User: The target is a tetratricopeptide repeat protein from Nostoc: MAIRLTDTPKVPTLTAEDFFNQGLDKQKKGDLQGAITAYTEAIRLNPNFAPAYYNRGVVRTELGDKKGAITDLQQAADIFKQQGKIEDYQKALEIINQLQK

The starting binder is a nanobody: QVQLQESGGGLVQAGGSLRLSCAVSGISLWLSIMYWYRQAPGKQRELVAIITSDGNTEYADSAKGRFTISRDNTKNTVYLQMDNLKPEDTAVYYCNADYAFLDYWGQGTQVTVSS

The two are predicted to dock like this:
């Protein structure tokens, strides 16, 4: 008689927004590397999730990764513009402009 | 830990001036849009002034010509210079940062303008 493994409890499937919210919490607590990891997972699940690119770009700026920050902020800006989110698009451009000075 | 701490409030006679400061720690303030709000007792909180990441400024009609928002990135501090103060300017003044889809508030500083 073979011993059958019992069913494990169902684990909720996390969405891109769930990982983004985890990133926000880590960023708010000052865990900047943890925030980058969470935003990266959000982007993997949804490559069009502009807020995750934006926030990862901001965290990379705080950490001194200027090139990584500009790449992320440009991606966020492009998606925000495509989505008609003009205020968020302009916020991203303002940071890029300051980084390029 | 991100912290916004306002200072510079107090009691002043009408026509006088005050300079409020908001010292920011835990984030680089230039990455934020920075706001000053105020709230009189029993009233809703209202916008006073804005400074963006590029340093562009905007003011509520009640503040135009009398108040000036500015910042010093080397001190990570935003300021509100308030001139020609009026009794209706009496309120708690709050510093606010819009930073990467996060919203940070200071605890406020009381401004009281006597007639």
């Amino acid at each position: 008689m073979a011993i059958r493994l019992t069913d494990t409890p169902k684990v909720p499937t996390l969405t891109a927004e769930d990982f983004f919210n985890q990133g926000l919490d880590k960023q708010k607590k000052g865990d900047l590397q943890g925030a980058i990891t969470a935003y990266t997972e959000a982007i993997r699940l949804n490559p069009n999730f502009a807020p995750a690119y934006y926030n990862r770009g901001v965290v990379r700026t705080e950490l001194g990764d200027k090139k990584g920050a500009i790449t992320d902020l440009q991606q966020a800006a492009d998606i925000f513009k495509q989505q008609g989110k003009i205020e968020d698009y302009q916020k991203a451009l303002e940071i890029i402009n300051q980084l390029q000075k | 830990q991100v912290q916004l701490q306002e200072s510079g409030g107090g009691l002043v006679q009408a026509g006088g001036s005050l300079r409020l400061s908001c010292a920011v720690s835990g984030i680089s303030l230039w990455l934020s849009i920075m706001y000053w709000y105020r709230q009189a007792p029993g009233k809703q909180r209202e916008l006073v002034a804005i400074i963006t990441s590029d340093g562009n400024t905007e003011y509520a009609d009640s503040a135009k010509g009398r108040f000036t928002i500015s910042r010093d990135n080397t001190k990570n501090t935003v300021y509100l210079q308030m001139d020609n103060l009026k009794p209706e300017d009496t309120a708690v003044y709050y510093c606010n940062a819009d930073y990467a889809f996060l919203d940070y508030w200071g605890q406020g500083t009381q401004v009281t303008v006597s007639s």

Where do they meet?

Expert: On a mostly helical face of the target. The binder's CDR3 reaches target Phe20, Tyr54 and their neighbors, CDR1 lies over Thr61, Glu62 and Ile95, and CDR2 sits beside Glu94. Numbering is sequential along each chain, with no antibody scheme. All structures and binding effects here come from computer models, not measurements.

User: The first candidate has Ser28Leu in CDR1 and Ser53Val in CDR2. What do they change?

Expert: Ser28 hydrogen-bonds to target Glu62, while Ser53 only grazes target Glu94, Ile95 and Gln98. The pair is predicted to strengthen binding and becomes the incumbent, the best design so far. Leu28 keeps a backbone hydrogen bond to Glu62 and packs against it. Val53 rests on Glu94 and Ile95, adding a backbone bond to Glu94. Both probably bury more surface than serine does.

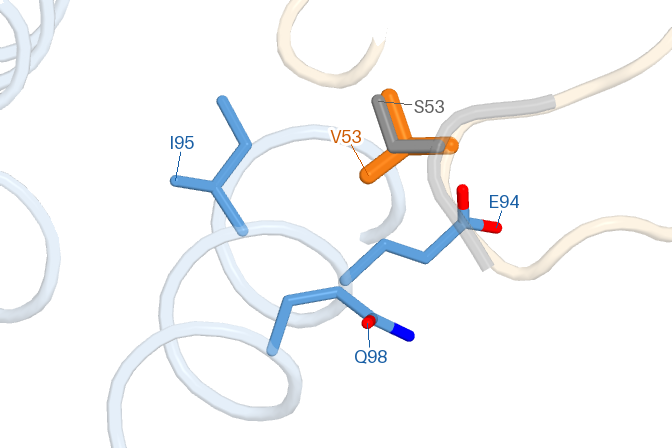
Ser53Val beside target Glu94, Ile95 and Gln98, with the old side chain gray, the new one orange and target residues blue. Only one of the repeated predictions is pictured each time, with dashes for its possible hydrogen bonds; some don't hold up in repeat predictions, and the text doesn't count them.

User: What about Ile27His, Leu31Ile and Ala100Leu?

Expert: Ile27 brushes target Glu62, Leu31 lies on target Thr61, Glu62 and Ile95, and Ala100 in CDR3 meets target Asn55 and Val58. This candidate is strongly disfavored by the calculation. His27 hydrogen-bonds to Glu62, but Ile31 leaves Thr61 and Ile95, and Leu100 moves to target Tyr54, Phe80, Asp88 and Lys91. Binder Asp98 loses its salt bridge to Lys91. The larger residue at 100 may be displacing the loop.

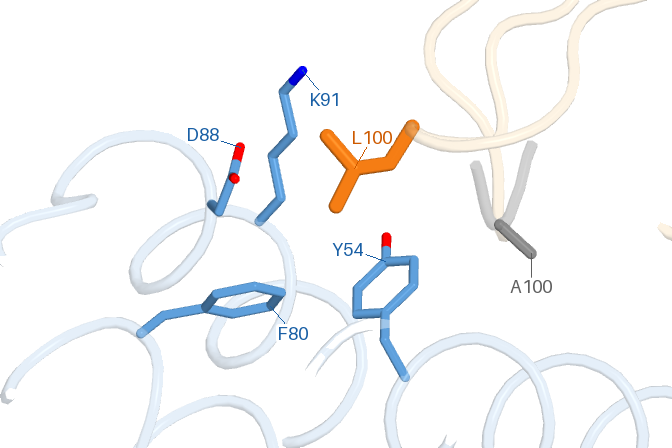
Ala100Leu near target Tyr54, Phe80, Asp88 and Lys91, with the old binder laid onto the new pose.

User: And Ala100Pro with Phe101Met?

Expert: Ala100's backbone bonds to target Asn55, and Phe101 nestles among target Phe20, Pro51, Tyr54 and Phe80. The candidate is predicted to bind far more weakly. Pro100 keeps the bond, but Met101 misses Phe80, and binder residues 28 and 53 lose their backbone bonds. Methionine may fill this aromatic pocket poorly, or proline may constrain the loop.

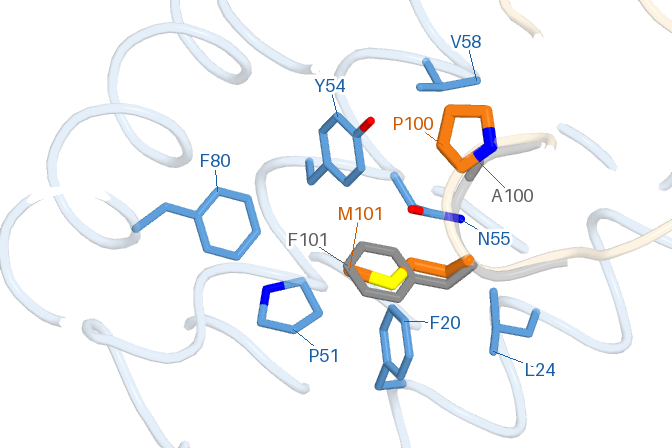
Phe101Met and Ala100Pro among target Phe20, Pro51, Tyr54, Asn55, Val58 and Phe80.

User: How do Trp30Phe, Leu31Glu and Val53Thr fare?

Expert: Trp30 covers target Thr61, Ile95, Gln98 and Leu99, and both Leu31 and Val53 also touch Ile95. The calculation heavily disfavors the combination and finds no reliable pose, so new contacts cannot be described. Placing a charge at 31 against a largely nonpolar patch is one plausible cause.

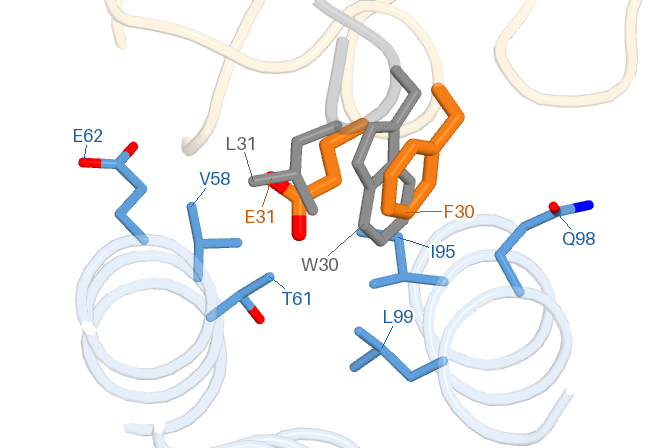
Leu31Glu and Trp30Phe with target Thr61, Glu62, Ile95 and Leu99.

User: Suppose the mutations are Ile27Asn and Trp30Tyr.

Expert: Ile27 has just its glancing contact with target Glu62, whereas Trp30 spans the patch around target Ile95. Together the mutations are predicted to weaken binding greatly. Asn27 makes no lasting contact, Tyr30 only skims target Thr61 and Gln98, and binder Leu28 loses its backbone bond to Glu62. CDR1 seems to sit differently, perhaps because Ile27 helps shape it.

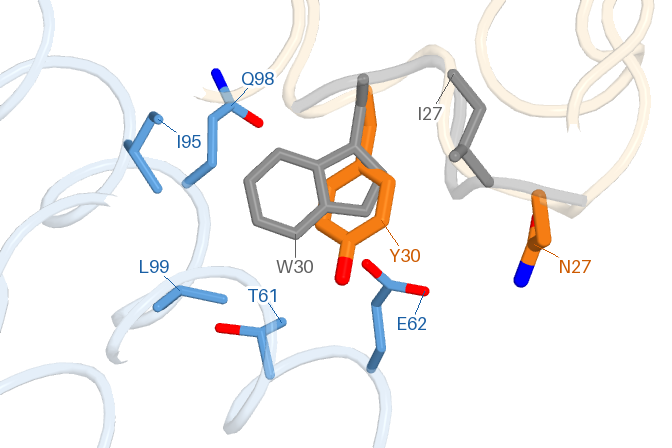
Trp30Tyr and Ile27Asn near target Thr61, Glu62, Ile95 and Gln98.

User: What happens with Trp30Glu and Val53Arg?

Expert: Both old residues lean on target Ile95, and Val53 also on target Glu94. Much weaker binding is predicted. Arg53 forms a salt bridge with Glu94 and a hydrogen bond to target Tyr54, but Glu30 hardly reaches target Gln98, and binder Ile33 comes off target Lys91. The new polar bonds apparently fail to repay the lost packing and the cost of burying charge.

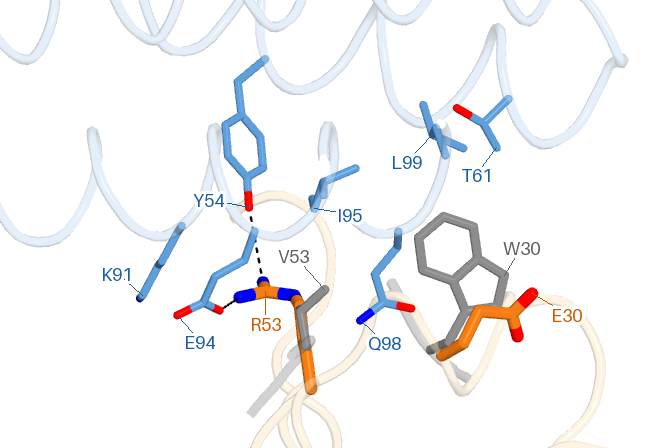
Val53Arg and Trp30Glu around target Tyr54, Lys91, Glu94, Ile95 and Gln98.

User: Next come Trp30Ser, Asp98Glu and Phe101Tyr.

Expert: Trp30 holds its broad patch, Asp98 in CDR3 pairs with target Lys91, and Phe101 occupies the aromatic pocket. This candidate is favored by the calculation, and all three mutations carry forward. Ser30 touches only target Gln98, which binder Leu31 now reaches too. Glu98 keeps the salt bridge, and Tyr101 adds packing and a backbone bond to target Asn55. Credit cannot be divided, but the large ring at 30 is evidently dispensable here, so its loss alone may not explain the earlier setbacks.

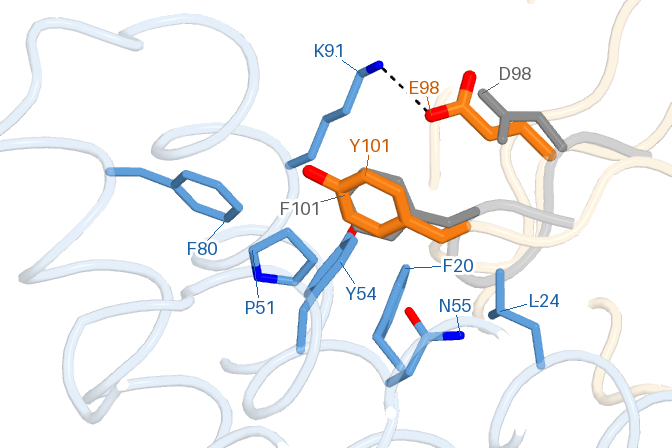
Phe101Tyr and Asp98Glu with target Phe20, Pro51, Tyr54, Asn55, Phe80 and Lys91.

User: How does the incumbent take Asn56Glu and Leu102Ser?

Expert: Asn56 in CDR2 lightly touches target Glu94, and Leu102 in CDR3 rests on target Leu24, Gln27 and Lys28. The calculation disfavors the pair. Ser102 retains only a faint contact with Leu24, Glu56 finds no steady partner, and binder Thr52 and Asp54 lose hydrogen bonds. Lost nonpolar packing and extra negative charge near Glu94 could both contribute.

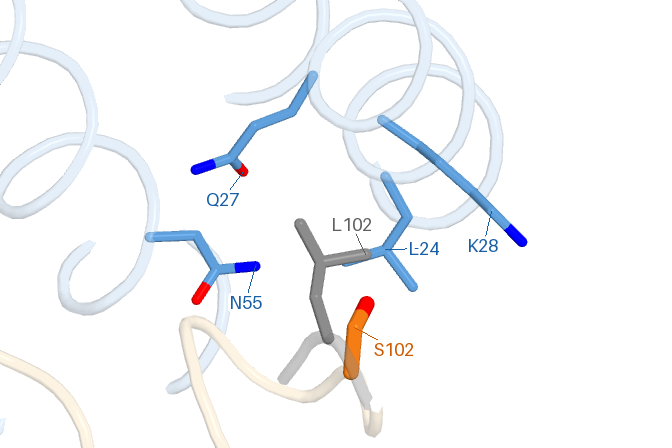
Leu102Ser beside target Leu24, Gln27 and Lys28.

User: What of Leu29Phe with Asp54Leu?

Expert: Leu29 in CDR1 has no stable target contact. Asp54 in CDR2 hydrogen-bonds to target Asn97 but sits close to the like charge of target Glu94. The candidate is predicted to bind more tightly and takes over as incumbent. Leu54 keeps a backbone bond to Glu94 and packs along Glu94, Asn97 and Gln98, while binder Asn56 gains a bond to Glu94. Relief of repulsion is a likely reason, though Phe29, still off the target, could act indirectly.

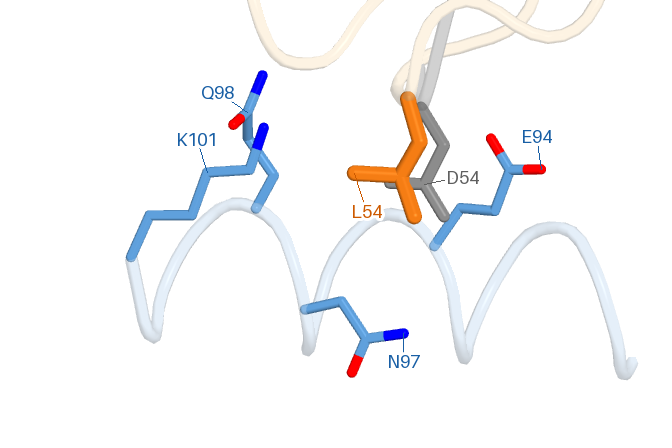
Asp54Leu next to target Glu94, Asn97 and Gln98.

User: And Leu31Arg plus Tyr104His?

Expert: Leu31 now covers target Thr61, Ile95, Gln98 and Leu99, and Tyr104 in CDR3 lies against target Lys28. These mutations are predicted to weaken binding sharply, and no trustworthy pose emerges. As with glutamate, a charge at 31 may suit that patch badly, although His104 could share the blame.

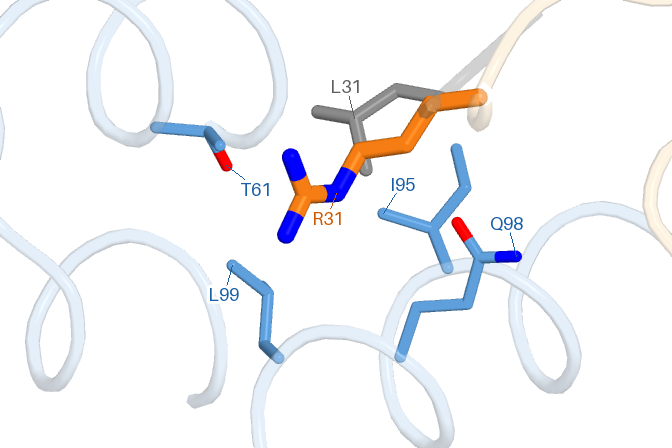
Leu31Arg with target Thr61, Ile95, Gln98 and Leu99.

User: What do Tyr101Phe and Tyr104Phe do?

Expert: Tyr101 fills the pocket by target Phe20, and Tyr104 touches target Lys28. Predicted binding is essentially unchanged, so the incumbent stays. Both phenylalanines reproduce the tyrosines' contacts, including the backbone bond from 101 to target Asn55. The hydroxyls appear to add little.

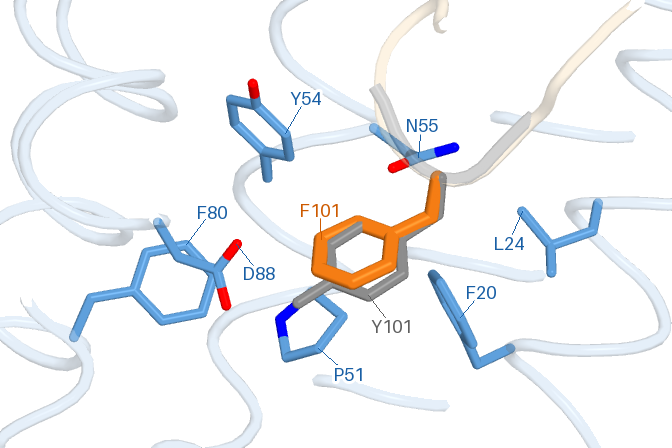
Tyr101Phe among target Phe20, Pro51, Tyr54, Asn55 and Phe80.

User: Take Leu54Asp with Leu102Lys.

Expert: Leu54 lies along target Glu94, Asn97 and Gln98, and Leu102 on target Leu24 and Gln27. The candidate is predicted to bind more weakly. Asp54 regains its bond to Asn97 but again crowds Glu94, while Lys102 keeps Leu24 and approaches target Lys28. Each mutation brings like charges together, which probably accounts for the loss.

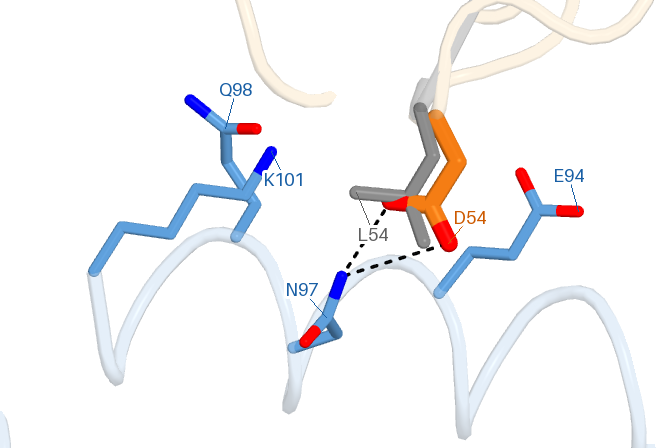
Leu54Asp beside target Glu94, Asn97 and Gln98.

User: How about Leu28Phe, Val53Ala and Tyr101Phe?

Expert: Leu28 sits on target Thr61 and Glu62, Val53 on target Glu94, Ile95 and Gln98, and Tyr101 in its pocket. The trio is disfavored by the calculation. Phe28 keeps the same partners and Phe101 most of them, but Ala53 makes only backbone bonds. Since Phe101 was tolerated before, the lost packing at 53 is the likeliest cause.

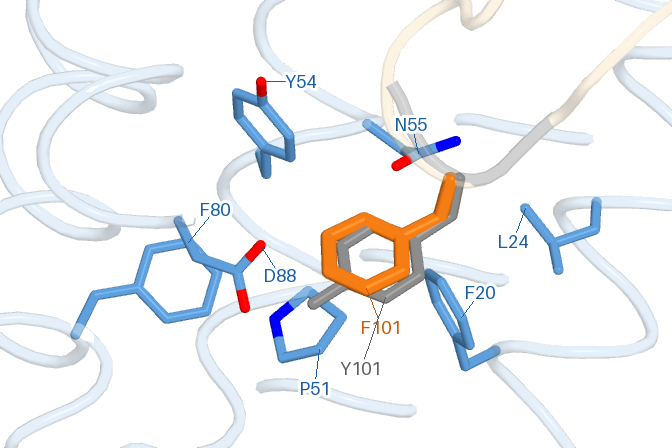
Tyr101Phe with target Phe20, Pro51, Tyr54 and Phe80.

User: What follows from Ile33Phe and Leu54Gln?

Expert: Ile33 in CDR1 touches target Lys91, and Leu54 packs from target Glu94 to Gln98. The calculation sees little difference, and neither mutation is kept. Phe33 extends to target Glu94 and Ile95, while Gln54 trades some packing for hydrogen bonds to Gln98 and the Glu94 backbone. A neutral polar residue may serve at 54, unless Phe33 is masking a loss.

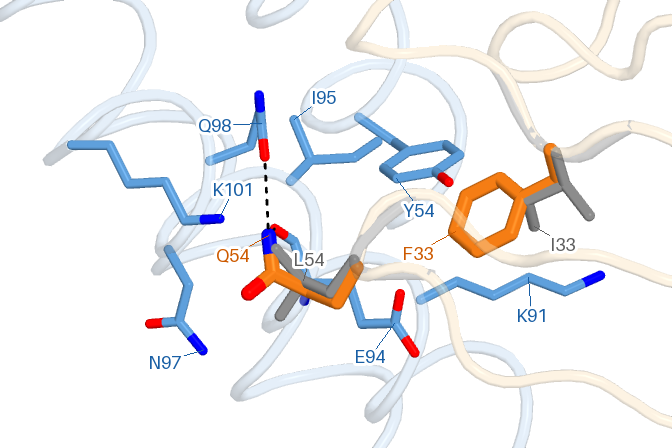
Leu54Gln and Ile33Phe near target Lys91, Glu94, Ile95 and Gln98.

User: And Leu54Val with Tyr99Trp?

Expert: Leu54 has its packing and its backbone bond to target Glu94. Tyr99 in CDR3 rests on target Val58 and Glu62 and hydrogen-bonds to the latter. A large drop in binding strength is predicted. Val54 merely touches Glu94, and Trp99 keeps the packing without the hydrogen bond. Valine's shorter reach and the missing tyrosine hydroxyl may both matter.

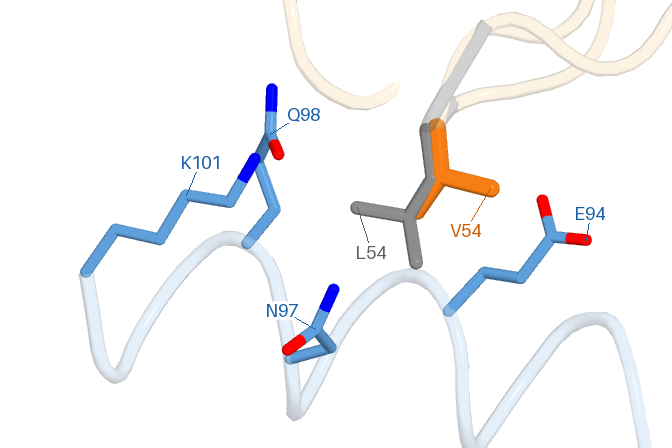
Leu54Val by target Glu94, Asn97 and Gln98.

User: What about Leu31Tyr and Leu54Lys?

Expert: Leu31 contacts target Thr61, Ile95, Gln98 and Leu99, and Leu54 contacts target Glu94, Asn97 and Gln98. The calculation strongly disfavors this candidate. Tyr31 misses Leu99, and binder Val53 comes off Ile95. Lys54 forms no salt bridge with Glu94 and gives up packing on Asn97 and Gln98. Both seem to fit less snugly than leucine.

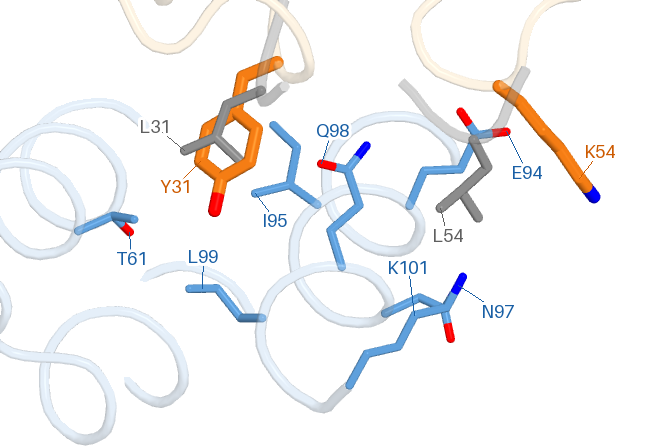
Leu31Tyr and Leu54Lys with target Thr61, Glu94, Ile95, Asn97, Gln98 and Leu99.

User: Which design comes out best overall?

Expert: The incumbent, carrying Ser28Leu, Leu29Phe, Trp30Ser, Ser53Val, Asp54Leu, Asp98Glu and Phe101Tyr. It is predicted to bind far more tightly than the starting nanobody, with a confidently modelled interface.

Its sequence is: QVQLQESGGGLVQAGGSLRLSCAVSGILFSLSIMYWYRQAPGKQRELVAIITVLGNTEYADSAKGRFTISRDNTKNTVYLQMDNLKPEDTAVYYCNAEYAYLDYWGQGTQVTVSS

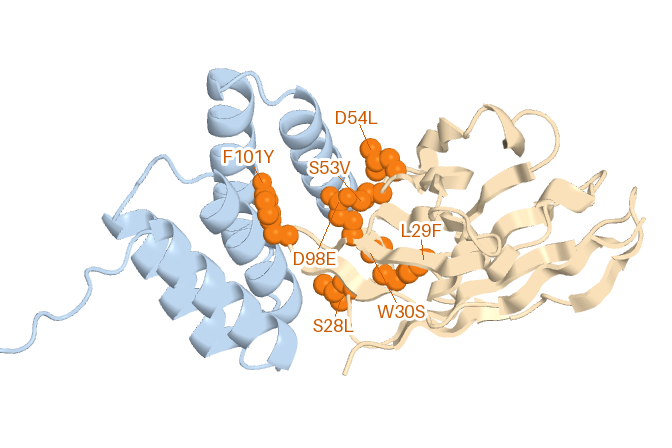
The final complex, with the target pale blue, the binder pale orange and side chains that differ from the start as orange spheres.

User: So what does this target want from a binder?

Expert: The predictions favor well-fitted nonpolar packing with a few polar anchors, though mutations always came in groups, so individual preferences are inferred. In CDR3, they favor phenylalanine or tyrosine at 101 for the target's Phe20 pocket, alanine at 100, and leucine at 102 against target Leu24. Binder Tyr99 bonds to target Glu62, and an acid at 98 pairs with target Lys91.

In CDR1, they favor leucine at 28 and especially at 31, over target Thr61 and Ile95, while serine suffices at 30. In CDR2, they favor valine at 53 and a neutral residue with reach at 54, leucine or possibly glutamine, alongside target Glu94.

The changes to avoid, by these predictions, are replacing binder Leu31 or Ile27, enlarging Ala100, losing the hydroxyl at 99, trimming side chains at 53 or 102, and placing like charges beside target Glu94 or Lys28.